Side-chain edits in a nanobody against a molybdopterin synthase sulfur carrier subunit

The target was the sulfur carrier subunit of molybdopterin synthase from Thermoprotei, a small protein that supplies sulfur for molybdenum cofactor synthesis. The site spanned largely hydrophobic strand residues, neighbouring loops and helices, and several charged side chains.

Target sequence: MKITILFFATLRDKFGKEKTVKLNRNSTRLIEVISKVDGLKEEIVEGGSIKKMYKILVNGINVEFLDKLDTLVRDGDEICIFPPAGGG

Starting nanobody sequence: QVQLQESGGGLVQAGGSLRLSCAASGTISSSDYMGWYRQAPGKERELVAGINSRGRERYADSVKGRFTISRDNAKNTVYLQMNSLKPEDTAVYYCAVNVITESEDPPLLAYWGQGTQVTVSS

This is the structural model for those sequences.
């Protein structure tokens, strides 16, 4: 399967605008896809959970309304990752 | 700004059908996703169904095969056809839109409707 990850705001500096993840599976958990991108898990995951104020969408649905990091993803799914807003 | 108006809720007997509508107004042309969520008393809000601008659909397992989401991009309207309704489908149903902007901070904004009550009697 092939999954597209889109990065926004300051995450683009570290990961670029997009990454493609390819796996020899019909479906997998979101965390497995994240783990295939070097440095991404460390950036957005802490203690087995998504870091506070980060947002992850699978096909436009915030994963907080799905199974969070255990959310199943399939071929052609699009993942959008947003860092904490603001700062200063 | 985006405003969302739900309609079509009501009281229906088990096995019956309802069709919900959600019309979006305002600056929505950049929206990638429209969806339906529900919240029963004492429970957290949960996804029911969603559809993105490319037509990619997702359903909660509890409604798969019974509910159908569709979208009219020209009217910025999303629909939820609910068939074979069960008492456990009783909830307030909310329409939501996620707006993603490439160059804005925050790049993600979520908009919610006021909700429409669906009550399924046994």
């Amino acid at each position: 399967m092939k999954i597209t990850i889109l990065f926004f705001a300051t995450l683009r500096d570290k990961f670029g605008k997009e990454k493609t993840v390819k796996l020899n599976r019909n479906s997998t958990r979101l965390i497995e896809v994240i783990s295939k991108v070097d440095g991404l898990k460390e950036e957005i995951v802490e203690g087995g959970s998504i870091k506070k104020m980060y947002k992850i969408l699978v096909n436009g649905i915030n994963v907080e309304f799905l199974d969070k990091l255990d959310t199943l993803v399939r071929d052609g799914d699009e993942i959008c990752i947003f860092p904490p807003a603001g700062g200063g | 700004q985006v405003q969302l108006q739900e309609s079509g809720g009501g009281l229906v007997q088990a096995g019956g059908s309802l069709r919900l509508s959600c019309a979006a107004s305002g600056t929505i042309s950049s929206s990638d996703y429209m969806g339906w969520y529900r919240q029963a008393p004492g429970k957290e809000r949960e996804l029911v169904a969603g559809i993105n601008s490319r037509g990619r659909e997702r359903y909660a397992d509890s409604v798969k095969g019974r509910f159908t989401i569709s979208r009219d991009n020209a009217k910025n309207t999303v629909y939820l056809q609910m068939n074979s309704l069960k008492p456990e489908d009783t909830a307030v149903y909310y329409c939501a839109v996620n707006v993603i902007t490439e160059s804005e901070d925050p790049p993600l904004l979520a908009y919610w409707g006021q909700g429409t009550q669906v009550t399924v009697s046994s």

All structures and outcomes here were computed rather than measured, and real binding may differ.

Initially, the binder's CDR1 lay against target G60 and I61, and its CDR2 arginines paired with target D77 and E78. CDR3 covered target F8, K55, L57 and F82 and reached target R12, while framework residues met target I61 and F65. Each mutant was made from the running best and compared with it.

1. R54G/R58Y/P107Y ranked worse than the starting design and was dropped. In CDR2, binder R54 and R58 gave up salt bridges to target E78 and D77, respectively, although Y58 still lay against target I61 and L66. In CDR3, P107 had rested on target F82, whereas tyrosine only grazed target A85. Either the lost charge pairs or the lost packing could have been responsible.

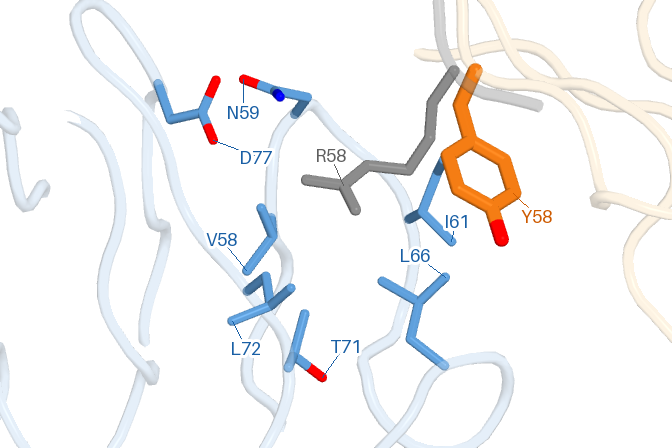
R58Y beside target I61, L66 and D77, with the old side chain gray, the new one orange and target residues blue. Dashes in these pictures mark polar contacts in a single prediction; the text follows the consensus of the predictions, so the two can differ.

2. Y33R/E102S/D105S lowered predicted affinity and was not kept. Arginine at CDR1 position 33 paired with target E78 but left target I61. In CDR3, S102 lost the salt bridge to target R12, while position 105 remained peripheral. The new charge pair apparently did not repay these losses.

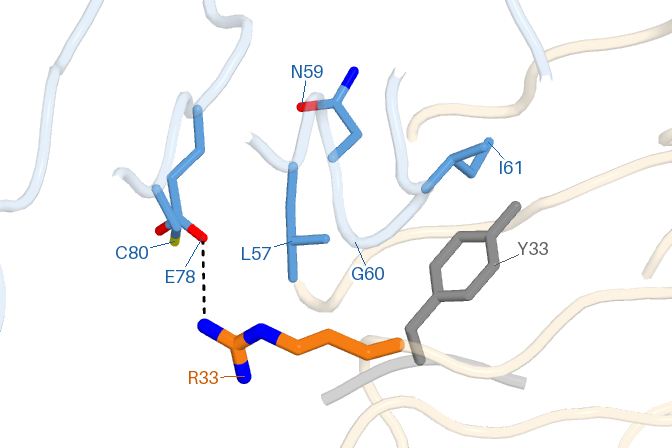
Y33R beside target G60, I61 and E78.

3. Y33F/R58Y/E104R ranked better and became the running best. Binder F33 kept the packing against target G60 and I61 without a hydroxyl. Y58 still met target I61 and L66 and removed a positive charge near target R74, which may have offset the loss of its salt bridge to target D77 and of CDR2 hydrogen bonds. Binder R104 found no stable partner. No single edit could be credited.

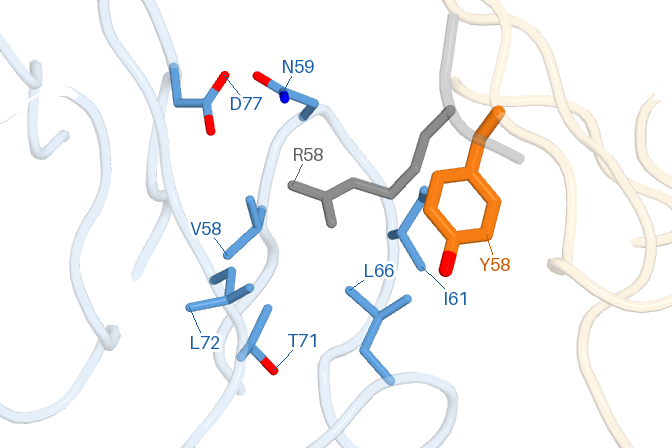
R58Y among target I61, L66, L72 and D77.

4. F33Y/N98L brought a large predicted loss and was discarded. In CDR3, N98 had hydrogen-bonded to the backbone of target G60; leucine, whose side chain cannot do so, leaned on target L57. The restored Y33 bonded to target E78 and no longer met target I61. Losing the backbone bond was a plausible cause, though not an isolated one.

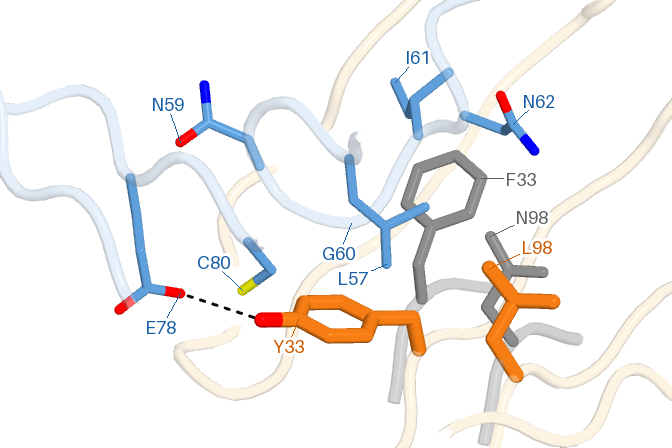
F33Y/N98L near target L57, G60, I61 and E78.

5. With I100L/R104I/P106G, predicted affinity fell sharply, and the running best stood. Binder I100 had spanned target F8 and F82, but leucine, which branches farther from the backbone, reached only the latter. I104 gained a backbone hydrogen bond to target A9 and contact with target R12. However, G106 made no lasting contact, and binder E102 and P107 parted from target R12 and F82, suggesting a less well seated CDR3.

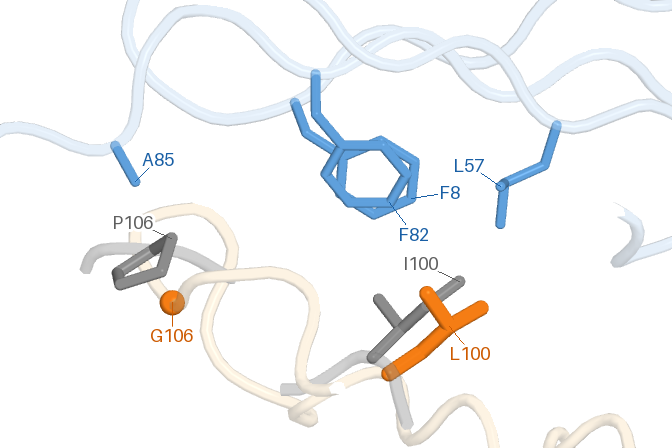
I100L/P106G near target F8, F82 and A85.

6. R54S/I100F/E102Q ranked far worse and was set aside. Binder F100 met target C80 and F82 but not F8, and binder L108 lost target K55, perhaps because the larger ring displaced the loop. Neutral Q102 forfeited the salt bridge to target R12. Binder R54 had by then little contact to lose.

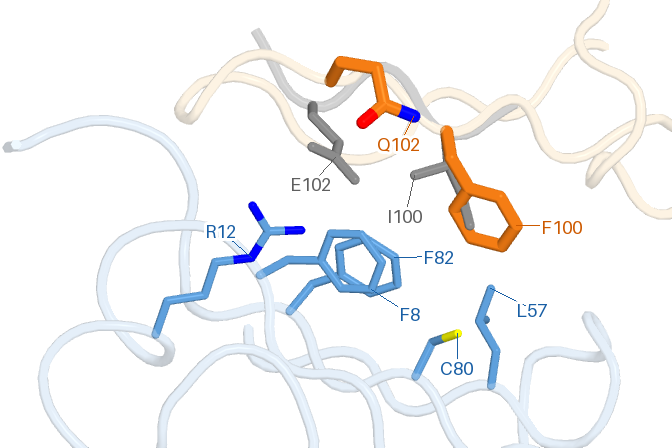
I100F/E102Q near target F8, R12, C80 and F82.

7. R56K/E102P gave a predicted gain and was carried forward. In CDR2, K56 preserved the salt bridge to target D77 and added contact with target N59. Binder P102 traded the charge pair with target R12 for nonpolar packing against target F8, and may also have stiffened the loop. The glutamate therefore appeared dispensable in this setting.

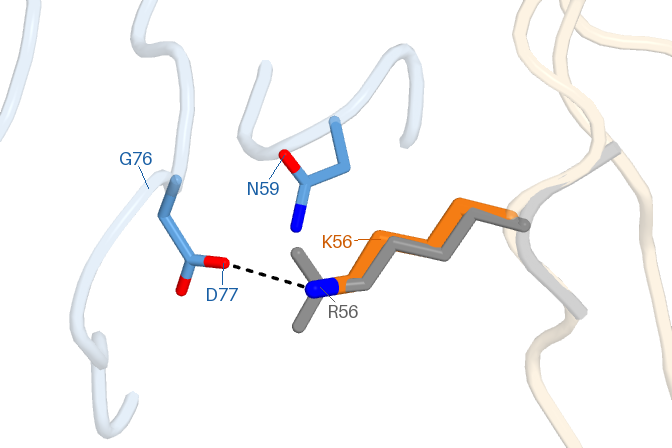
R56K beside target N59, G76 and D77.

8. F33L/P102S caused a steep fall in predicted affinity and was dropped. The replaced binder rings had rested on target G60 and I61, and on target F8, respectively. The mutant could not be placed reliably on the target, so no new contacts were available to explain the result.

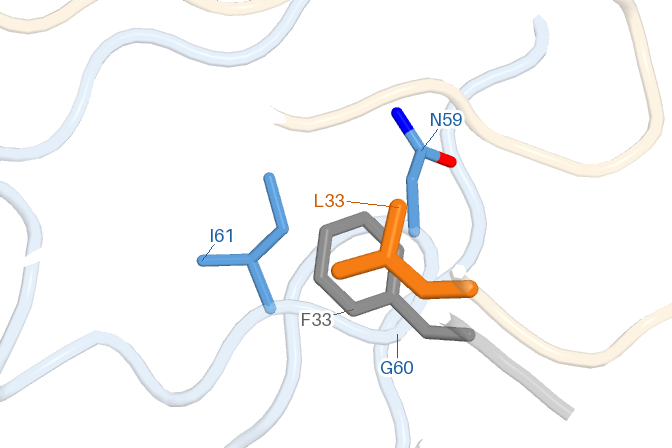
F33L beside target N59, G60 and I61.

9. N98D/I100L/P107Y ranked far worse and was not retained. Binder N98 had bonded to the backbone of target G60, while I100 and P107 had both covered target F8 and F82. No dependable arrangement emerged for the mutant. Aspartate lacks asparagine's hydrogen-bond donor, but its share of the loss remained conjecture.

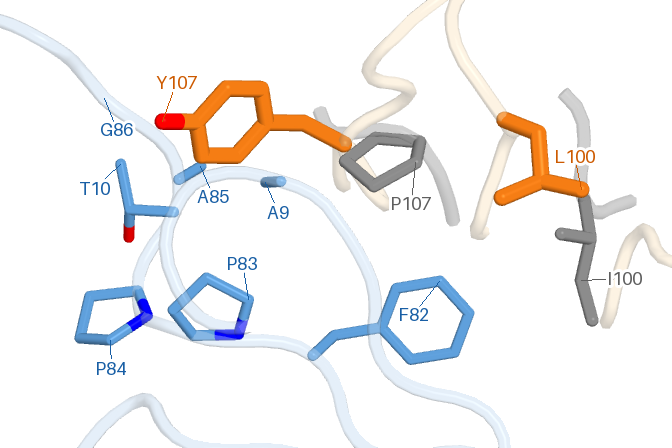
P107Y/I100L near target A9, F82 and A85.

10. N52Q/I100Q/D105L produced a large predicted loss, leaving the running best unchanged. Its position on the target was uncertain. Binder N52 and D105 had only brushed the surface, so a polar amide replacing I100 against target F8 and F82 seemed the likeliest cause.

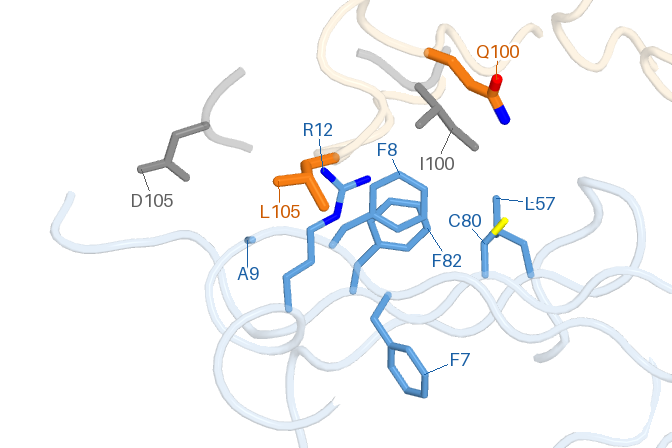
I100Q/D105L, laid onto the earlier design's pose, near target F8, R12 and F82.

11. For N52T/L108H, predicted affinity fell greatly, and neither edit was kept. Binder N52 had been marginal, whereas L108 had nestled against target K55, L57 and F82. The more polar histidine may have suited that patch poorly, although the modelled complex was too uncertain to show this.

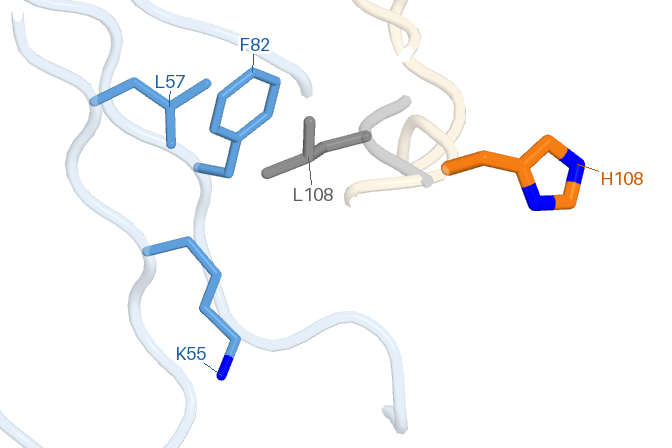
L108H beside target K55, L57 and F82.

12. D32L/P106G/A110T raised predicted affinity and became the running best. In CDR1, an unengaged aspartate became a leucine skimming target L57, N59, G60 and F82. Binder G106 made only glancing contacts, and T110 no steady ones. Elsewhere, binder N52 bonded to the backbone of target N59, S103 gained a backbone hydrogen bond with target R12, and R104 replaced P102 and P107 against target F8. Binder K56 lost its salt bridge. The gain may thus have come from the loops resettling.

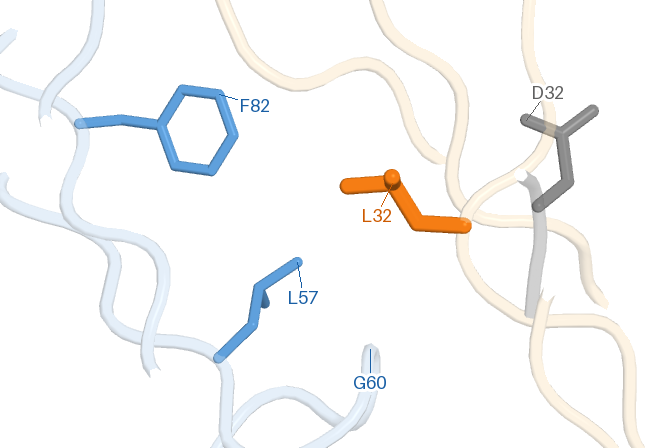
D32L beside target L57, G60 and F82.

13. K56L/R104I/D105Y ranked about the same and was not adopted. Binder L56 still met target N59, and I104 kept the backbone bond to target A9 while shifting from target F8 to R12. Y105 exchanged a salt bridge with target R12 for contact with target A9 and a hydrogen bond to target D13, and binder S103 lost its bond. These trades apparently balanced.

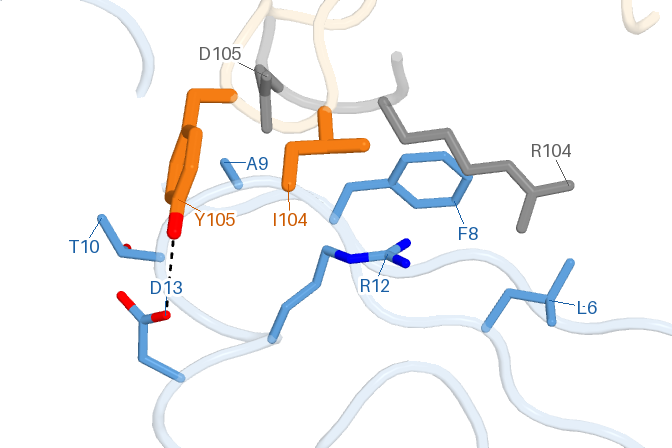
R104I/D105Y near target F8, A9, R12 and D13.

14. L32W/N98L led to a large predicted loss and was discarded. Binder W32 reached target L6, F8 and C80, but L98 again exchanged the bond to target G60 for contact with target L57. Binder S103 and R104 also lost their backbone hydrogen bonds. Added hydrophobic bulk seemed a poor substitute for these polar anchors.

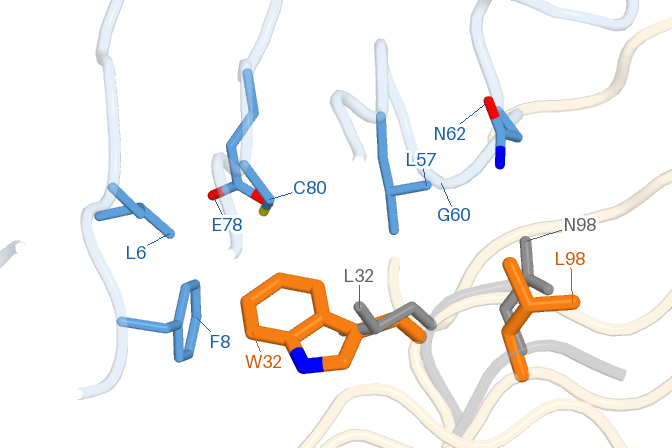
L32W/N98L near target L6, F8, L57, G60 and C80.

15. F33L/S103D/L108Y ranked far worse and was dropped. Binder L33 and Y108 kept the same partners, so their contacts did not explain the result. D103 lost the bond to target R12, and binder R104 left target F8 and A9, suggesting that this stretch of CDR3 had loosened.

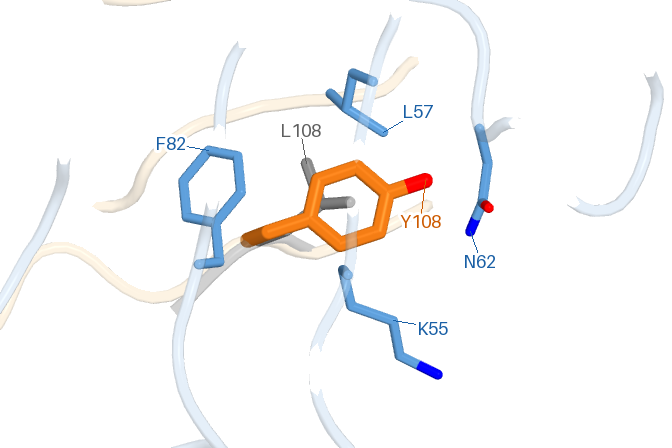
L108Y beside target K55, L57 and F82.

16. R104E/D105P/P107Y left predicted affinity essentially level, and the running best stood. Binder E104 gave up target F8 and A9 but took over the salt bridge to target R12. P105 lay against target A9 and R12, and Y107 against target A9 and A85. This part of the loop appeared to tolerate compensating exchanges.

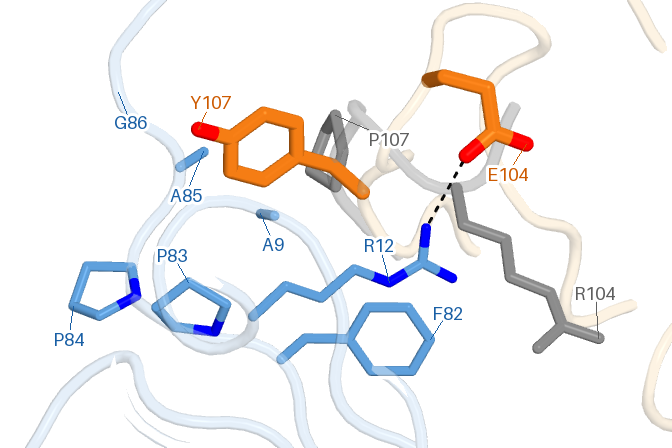
P107Y/R104E near target A9, R12 and A85.

The best design overall was mutant 12, which carried D32L/Y33F/R56K/R58Y/E102P/E104R/P106G/A110T. It ranked far better than the start, and its interface was predicted with confidence.

Final sequence: QVQLQESGGGLVQAGGSLRLSCAASGTISSSLFMGWYRQAPGKERELVAGINSRGKEYYADSVKGRFTISRDNAKNTVYLQMNSLKPEDTAVYYCAVNVITPSRDGPLLTYWGQGTQVTVSS

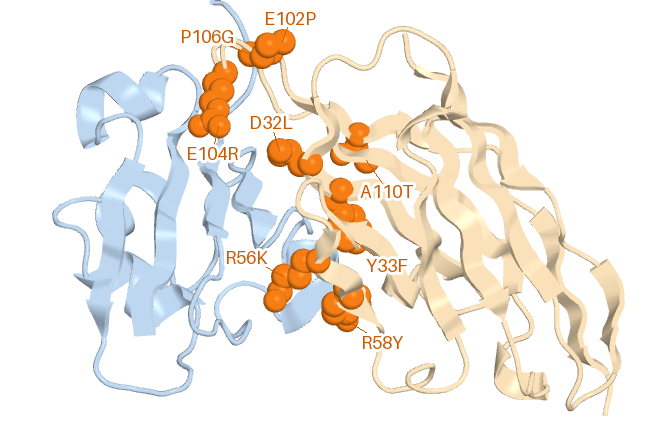
The final complex, with the target pale blue, the binder pale orange and side chains that differ from the start as orange spheres.

The predictions favored aliphatic side chains over the target's strands: binder I100 on target F8 and F82, and binder L108 on target K55, L57 and F82. Aromatic binder residues F33 and Y58 suited the surface around target G60, I61 and L66, supported by framework Y37, L47 and W112 at target I61 and F65. Short amides at binder 98 and 52 bonded to the backbone of target G60 and N59. Binder positions 56, 104, 105 and 107 accepted varied chemistry in some combinations, and several starting salt bridges proved expendable. Although edits were never tested singly, the predictions argued against leucine or arginine at binder 33, and most consistently against replacing binder N98, I100 or L108, since every mutant that did so ranked far worse.